# A minibinder against an actinomycete glutaredoxin family protein

The target was a glutaredoxin family protein from Actinomycetes.

Target sequence: MDPTSRAARVTLYSRTGCHLCEVAEEVVARVCADLGEGYDVVLVDGDPELQRRFSDEVPVTFVDGRQHDFWRVDEARLRAALR

Starting binder sequence: DFEKEKERLIALLKGLKKMYDNGNVSEKFYRELRKVLREIFEFIDLNEGKISDELQNFMEEIQSELREARRTGRKMKRNPAEMILKLIKLLAQQ

Predicted complex (target, then binder):
Amino acid sequence: MDPTSRAARVTLYSRTGCHLCEVAEEVVARVCADLGEGYDVVLVDGDPELQRRFSDEVPVTFVDGRQHDFWRVDEARLRAALR
Amino acid sequence: DFEKEKERLIALLKGLKKMYDNGNVSEKFYRELRKVLREIFEFIDLNEGKISDELQNFMEEIQSELREARRTGRKMKRNPAEMILKLIKLLAQQ
Repeated sequence: MDPTSRAARVTLYSRTGCHLCEVAEEVVARVCADLGEGYDVVLVDGDPELQRRFSDEVPVTFVDGRQHDFWRVDEARLRAALR
Repeated sequence: DFEKEKERLIALLKGLKKMYDNGNVSEKFYRELRKVLREIFEFIDLNEGKISDELQNFMEEIQSELREARRTGRKMKRNPAEMILKLIKLLAQQ
């Protein structure tokens, strides 16, 4: 992966079989598309360090490298963070 | 099903209340509380249209308070026992 092409402002930590994660990604995808931003989805499945950090909080949303939200994503809060 | 999952969540909350009343308020207590709160959000998502505004609004209040506690590094001000009892009441009303 080209480090300069990884400039997505939003990262969603997710796991498989997770309804909250699906709902959170729908919000992230919609807001990012509206604002012309990209986002990355990182699965915690099979990664013991990510599981230790996030398992009780998944889905976890980061904006610009700072933890933004967990479990649910509030659309208005995310839009404000991306302005 | 809806009724079975609702009763399961109430049972988990009653167990947490018992831990609290017995003085077992450790990091494990808060970890288990967070797991149950997450499961309640999932229950709401899976049962859209059946969940009262009051339960949804209360869960949003809890999440907002947890965000603030994390941001400041301070413990949430809301009493866990009062939160648990209110959640039991609200779930039972669904």

Every structure and outcome below reflects how a prediction model saw the interface, and none was measured in a laboratory.

## Around the target's Phe70 and Trp71

The first design changed Leu37 to Ile in the binder's second helix, where leucine lay against target Trp71. It ranked lower than the starting binder, which remained the running best. Isoleucine still touched Trp71, but the binder shifted, bringing its Ile10 and Leu13 against target Phe70 and losing the salt bridge between its Asp45 and target Arg72. Branching closer to the backbone may have altered how the helix sat on the tryptophan.

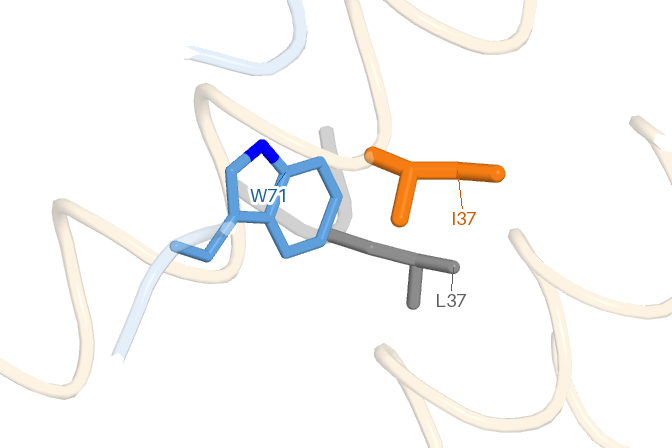
Binder Leu37 to Ile beside target Trp71, with the old side chain in gray, the new one in orange and the target residue in blue. Here and below, any dashes link polar atoms that lie close in one sampled model; the text counts only contacts that most of the models share.

In the binder's third helix, Leu66, which rested on target Phe70 and Trp71, was changed to Phe. Predicted binding was far stronger, and this design became the running best. Phenylalanine met the same two rings, while binder Arg34 gained contacts with target Asp56 and Trp71, and binder Glu42 hydrogen-bonded to the backbone of target His19. The larger, flat side chain probably fitted the aromatic pair more fully and helped seat the neighbouring helix.

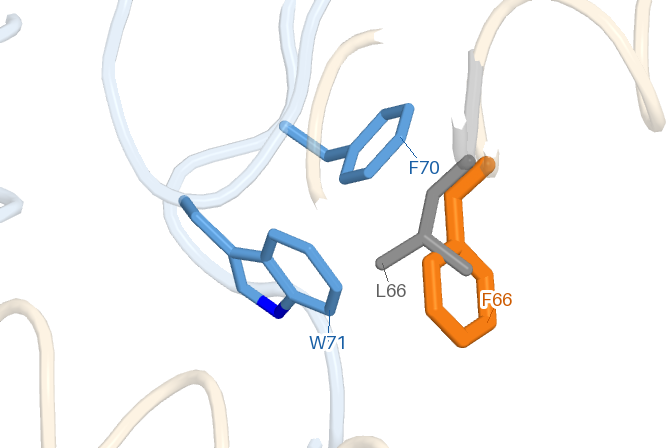
Binder Leu66 to Phe, with target Phe70 and Trp71.

Three binder substitutions came together: Phe41 to Arg, Gln63 to Thr and Arg70 to Met. Phe41 had covered target Leu20, Trp71 and Arg72; Gln63 had hydrogen-bonded to the target backbone at Phe70 and Arg72; and Arg70 had paired with target Glu57. The design ranked far lower, and the binder could not be placed reliably. A positive charge in a largely nonpolar site beside target Arg72 was a plausible cause, although any of the three changes could have contributed.

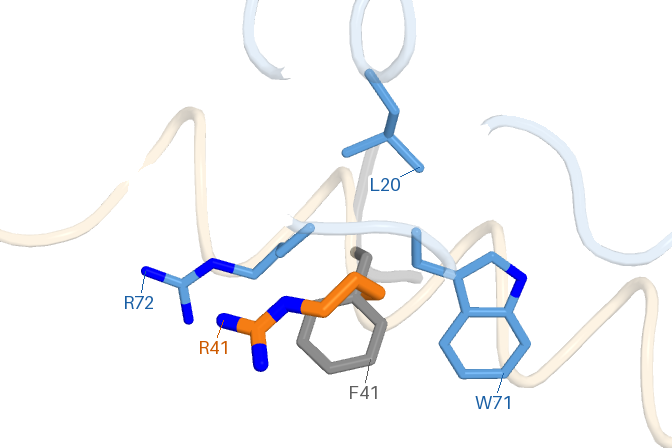
Binder Phe41 to Arg, with target Leu20, Trp71 and Arg72.

Binder Arg70 to Gln was tried alone. Besides its salt bridge to target Glu57, the arginine had leaned on target Gln67 and Phe70. The substitution was predicted to destabilize the complex. Glutamine made no salt bridge and only grazed the other two residues, while binder Arg31 and Arg34 lost hold of target Asp56. Both the charge and the reach of arginine seemed to matter.

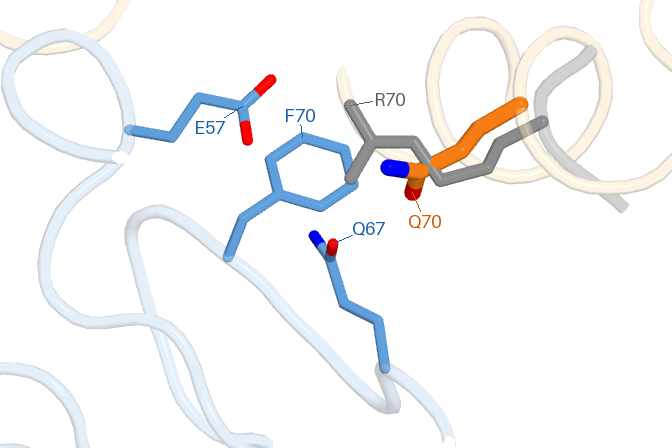
Binder Arg70 to Gln, with target Glu57, Gln67 and Phe70.

The next design combined Gly15 to Ala, Phe66 to Leu and Arg70 to Met in the binder. The glycine had no lasting target contact, the phenylalanine lay on the aromatic pair, and the arginine bridged to target Glu57. It was expected to be a much weaker binder. Ala15 stayed clear of the target, Leu66 reached only target Trp71, and Met70 only target Phe70. Giving up both a ring and a charge pair probably outweighed any helix stabilization from alanine.

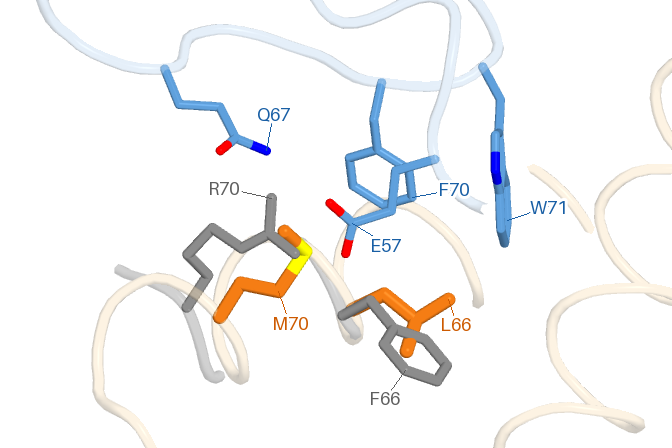
Binder Arg70 to Met and Phe66 to Leu, with target Glu57, Gln67, Phe70 and Trp71.

Binder Leu37, still against target Trp71, was then changed to Lys. This was predicted to be severely damaging. No dependable arrangement of the complex emerged, so the new contacts were unknown, but partly burying a charged amino group where leucine had been was likely to be costly.

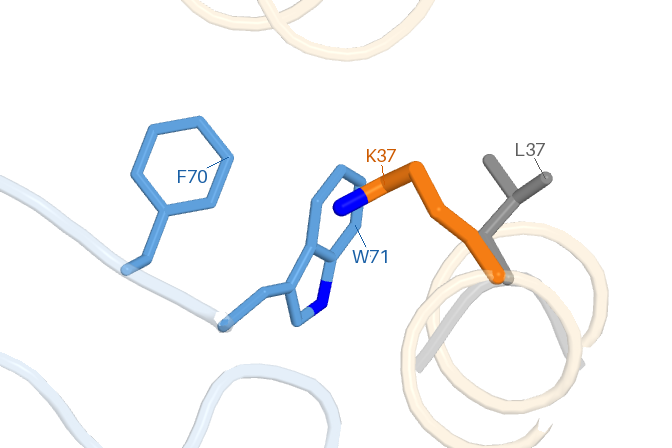
Binder Leu37 to Lys near target Phe70 and Trp71, with the variant overlaid on the earlier design's pose.

## Beside the target's His19, Leu20 and Arg72

Binder Glu60 to Asp shortened an acidic side chain in the third helix that had only brushed target Arg72. The design ranked about level with the running best and was not kept. Aspartate formed a salt bridge with Arg72, while binder Arg38 lost contact with target Leu20. The two effects may have cancelled, or the new charge pair may have been too exposed to water to add much.

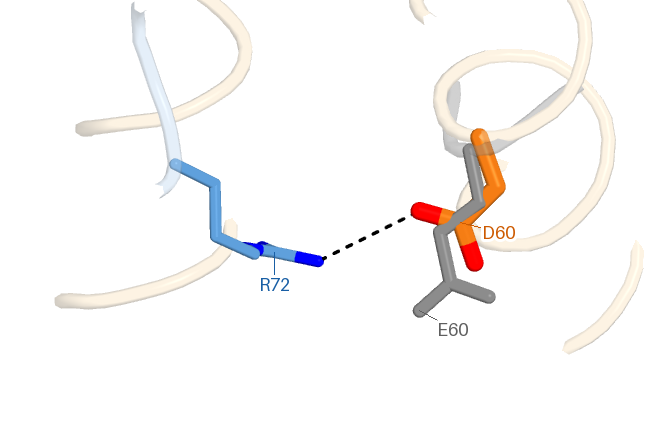
Binder Glu60 to Asp, with target Arg72.

In the second helix, binder Glu42 to Thr replaced a residue that lay against target His19 and Leu20 and hydrogen-bonded to the His19 backbone. The substitution was predicted to be tolerated, without a gain. Threonine kept only the packing against His19, and binder Arg38 and Asp45 no longer touched target Leu20. The backbone hydrogen bond therefore appeared dispensable.

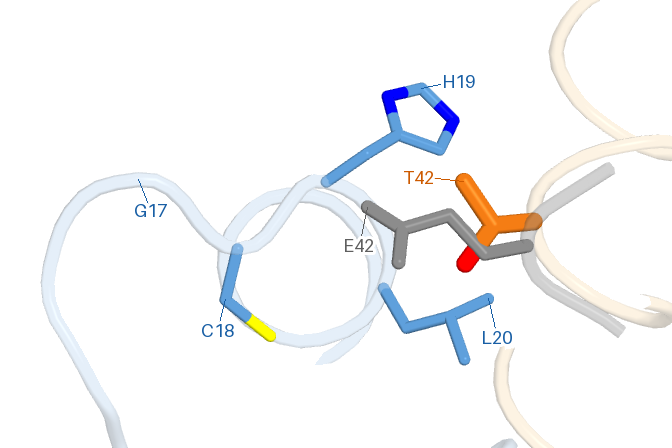
Binder Glu42 to Thr, with target Gly17, Cys18, His19 and Leu20.

One turn along, binder Asp45 touched target His19 and Leu20 and formed a salt bridge with target Arg72. Changing it to Leu left predicted binding essentially unchanged. Leucine lost the bridge but kept the other two contacts and added target Val23, which suggested a roughly even trade of charge pairing for nonpolar contact.

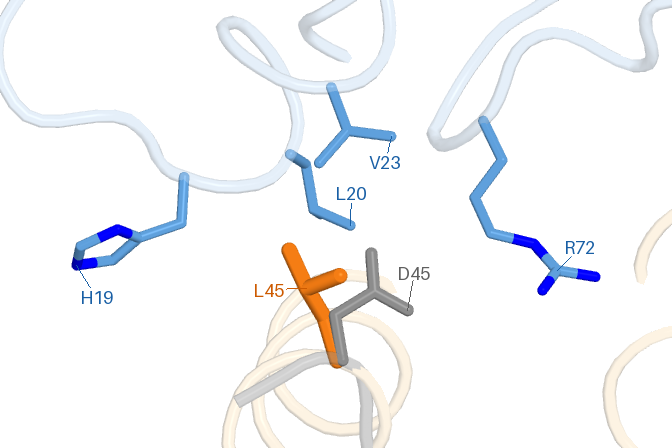
Binder Asp45 to Leu, with target His19, Leu20, Val23 and Arg72.

Binder Leu46, which rested on target His19, was changed to Arg. The ranking hardly moved, and the running best still carried only Leu66 to Phe. Arginine stayed against His19, perhaps because its long carbon stem could stand in for leucine. Binder Glu42 gained a hydrogen bond to the backbone of target Leu20, and binder Glu60 a salt bridge to target Arg72, with no evident net benefit.

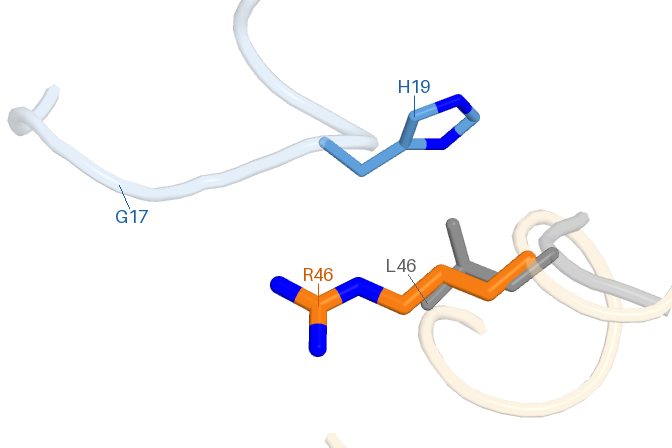
Binder Leu46 to Arg, with target Gly17 and His19.

## From the target's Asp56 loop to Trp71

Binder Arg31 to Lys altered a residue early in the second helix that touched target Asp56. The substitution was predicted to be advantageous and joined Phe66 in the running best. Lysine kept that contact, formed a salt bridge with Asp56 and hydrogen-bonded to the backbone of target Arg52. Since the charge was unchanged, the gain probably came from geometry, with the compact amino group reaching both partners more readily than arginine's broad tip.

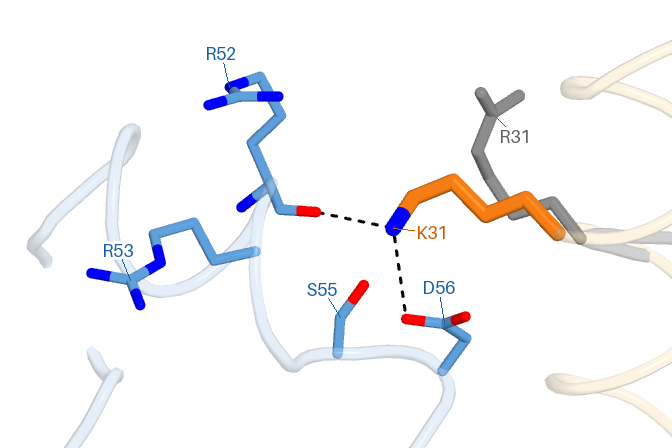
Binder Arg31 to Lys, with target Arg52, Arg53, Ser55 and Asp56.

The following design changed Leu37 to Phe, Arg38 to Lys and Phe66 to His. All three binder residues had touched target Trp71; Arg38 had also hydrogen-bonded to the backbone of target Val58, and Phe66 had met target Phe70. Predicted binding was far weaker. The replacements all still reached Trp71, and His66 added a hydrogen bond to target Glu57, but Lys38 lost Val58 while remaining near the positive charge of target Arg15. That loss, crowding at position 37 or the more polar ring at 66 could each have been responsible.

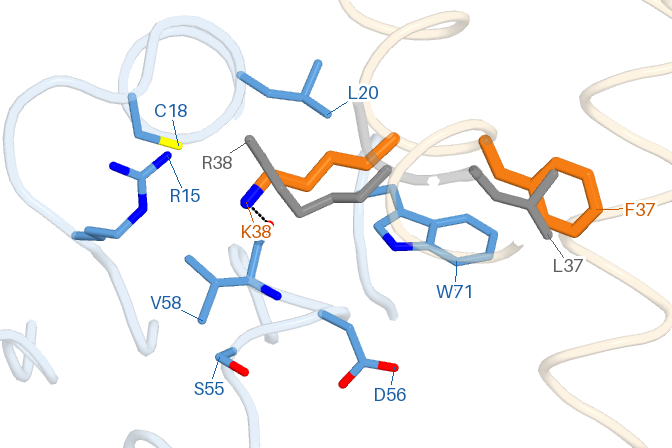
Binder Arg38 to Lys and Leu37 to Phe, with target residues including Arg15, Asp56, Val58 and Trp71.

Binder Leu37 to Lys was tried again, now alongside Lys31, replacing the same leucine against target Trp71. The design ranked far below the running best. This time lysine was modelled against Trp71, and binder Arg67 lost contact with target Phe70. So small a change in contacts hardly explained the drop, which more likely reflected the cost of withdrawing a charge from water.

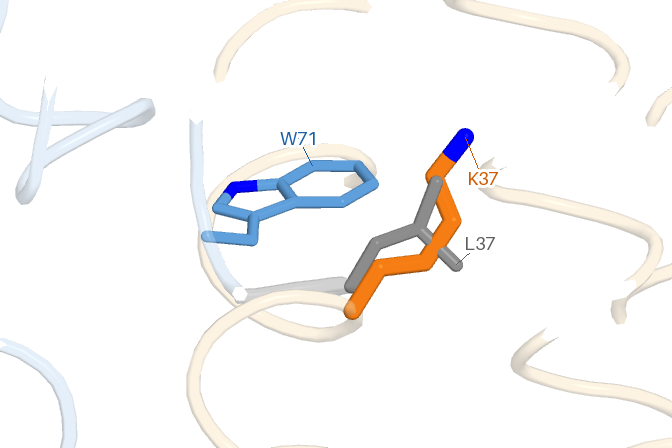
Binder Leu37 to Lys, with target Trp71.

## Across the polar rim and aromatic centre

Asp1 to Ser, Lys28 to Glu and Gln56 to Glu changed three binder residues, none of which had consistently touched the target. Together they were predicted to stabilize the complex, and all three passed into the running best. Only Glu56, in the third helix, gained a partner, forming a salt bridge with target Arg72. That pairing was the most visible explanation, although the binder's more negative overall charge or indirect effects of the other substitutions could also have helped.

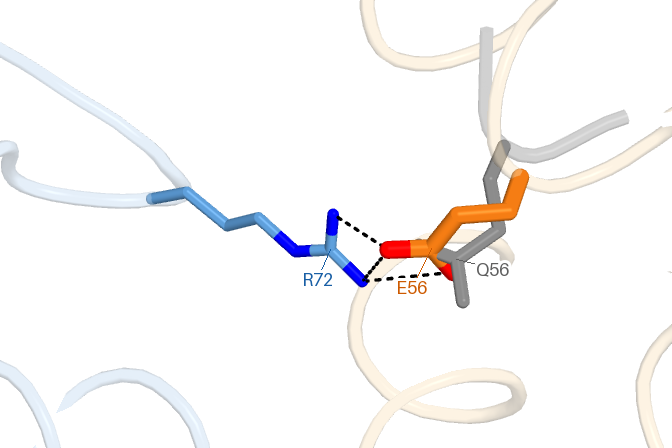
Binder Gln56 to Glu, with target Arg72.

Another design combined Ser64 to Ala, Arg70 to Glu and Arg74 to Gln. Of these binder residues, only Arg70 had engaged the target, at Glu57 and Phe70. The combination was predicted to be highly damaging. None of the new side chains held a target contact, and binder Lys31 lost its hydrogen bond to target Arg52. The charge reversal at position 70 probably turned attraction to Glu57 into repulsion, though it was not tested alone.

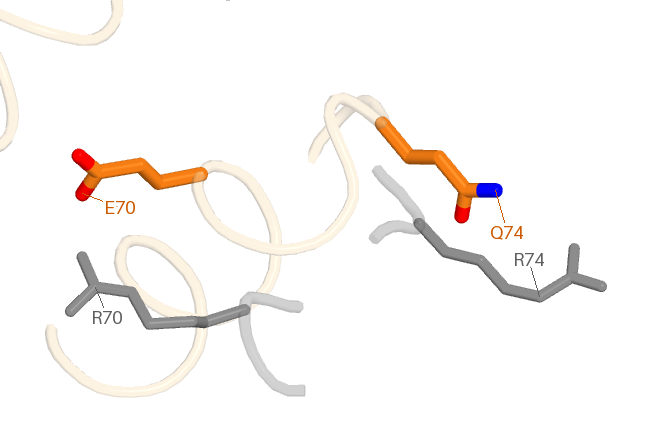
Binder Arg70 to Glu and Arg74 to Gln, with the old binder overlaid on the new pose and no target residue near enough to draw.

Binder Glu42, by now hydrogen-bonded to the backbone of both target His19 and Leu20, was changed to Tyr. The design was expected to be a far weaker binder. Tyrosine touched both residues but made neither bond, and binder Leu46 came away from target His19. Because threonine had been tolerated without such bonds in an earlier background, the ring's bulk seemed a likelier cause than the missing bonds alone.

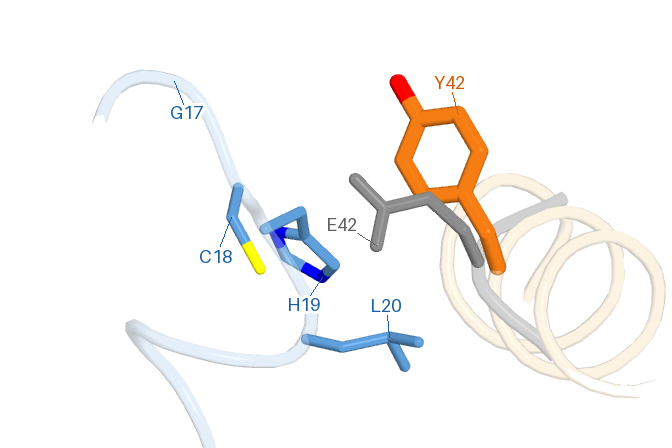
Binder Glu42 to Tyr, with target Gly17, Cys18, His19 and Leu20.

Asn24 to Glu, Leu55 to Phe and Phe66 to Leu were made together in the binder. The first two positions had no regular target partner, whereas Phe66 lay on target Phe70 and Trp71. The design ranked much lower. The binder shifted, leaving all three new residues without steady contacts, bringing its Ile10 onto target Phe70 and parting its Lys31 from target Asp56. Loss of the ring at 66 was the likeliest cause, given its earlier benefit in isolation, although Phe55 might also have disturbed the binder's own packing.

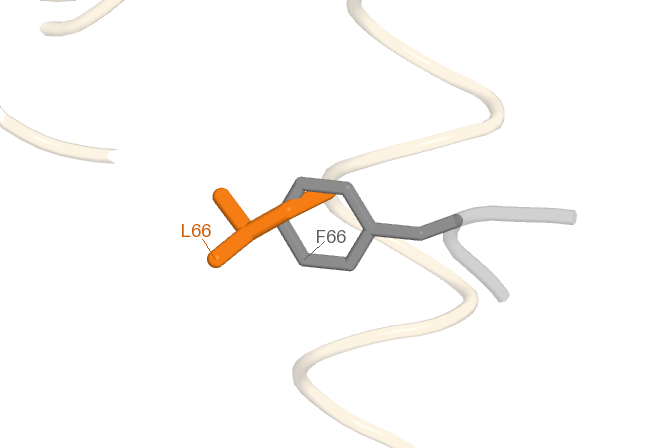
Binder Phe66 to Leu, with the old binder overlaid on the new pose and no target residue near enough to draw.

## The interface as a whole

The best design overall carried Asp1 to Ser, Lys28 to Glu, Arg31 to Lys, Gln56 to Glu and Leu66 to Phe. It ranked far higher than the starting binder, and its interface was predicted with confidence.

Final binder sequence: SFEKEKERLIALLKGLKKMYDNGNVSEEFYKELRKVLREIFEFIDLNEGKISDELENFMEEIQSEFREARRTGRKMKRNPAEMILKLIKLLAQQ

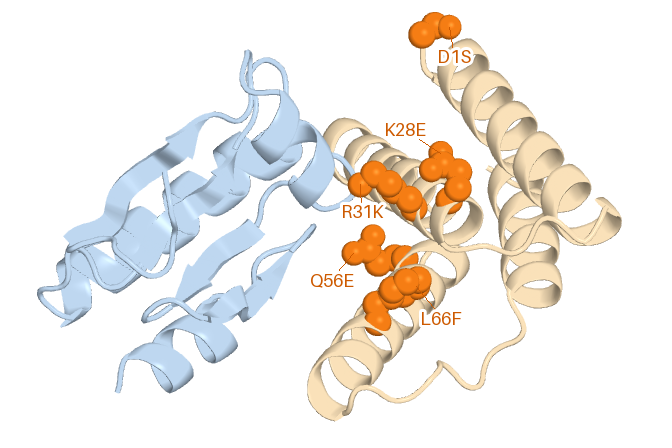
The whole final complex, with the target in pale blue, the binder in pale orange and the side chains that differ from the start as orange spheres.

The predictions favored a binder that surrounded target Phe70 and Trp71 with well-fitted nonpolar side chains: phenylalanine at 66, and leucine rather than isoleucine at 37. Binder Arg38, Phe41 and Gln63 also lined this centre and seemed worth keeping, although they were changed only in combinations. Around it, the predictions favored complementary charges, with binder Lys31 facing target Asp56, binder Arg70 facing target Glu57 and, less certainly, binder Glu56 facing target Arg72.

Binder positions 42, 45, 46 and 60 each accepted a substitution without gain, so an added salt bridge or contact did not ensure stronger predicted binding. The changes to avoid in the binder were lysine at 37, a bulky ring at 42, a return to leucine at 66 and loss of the long, positive side chain at 70.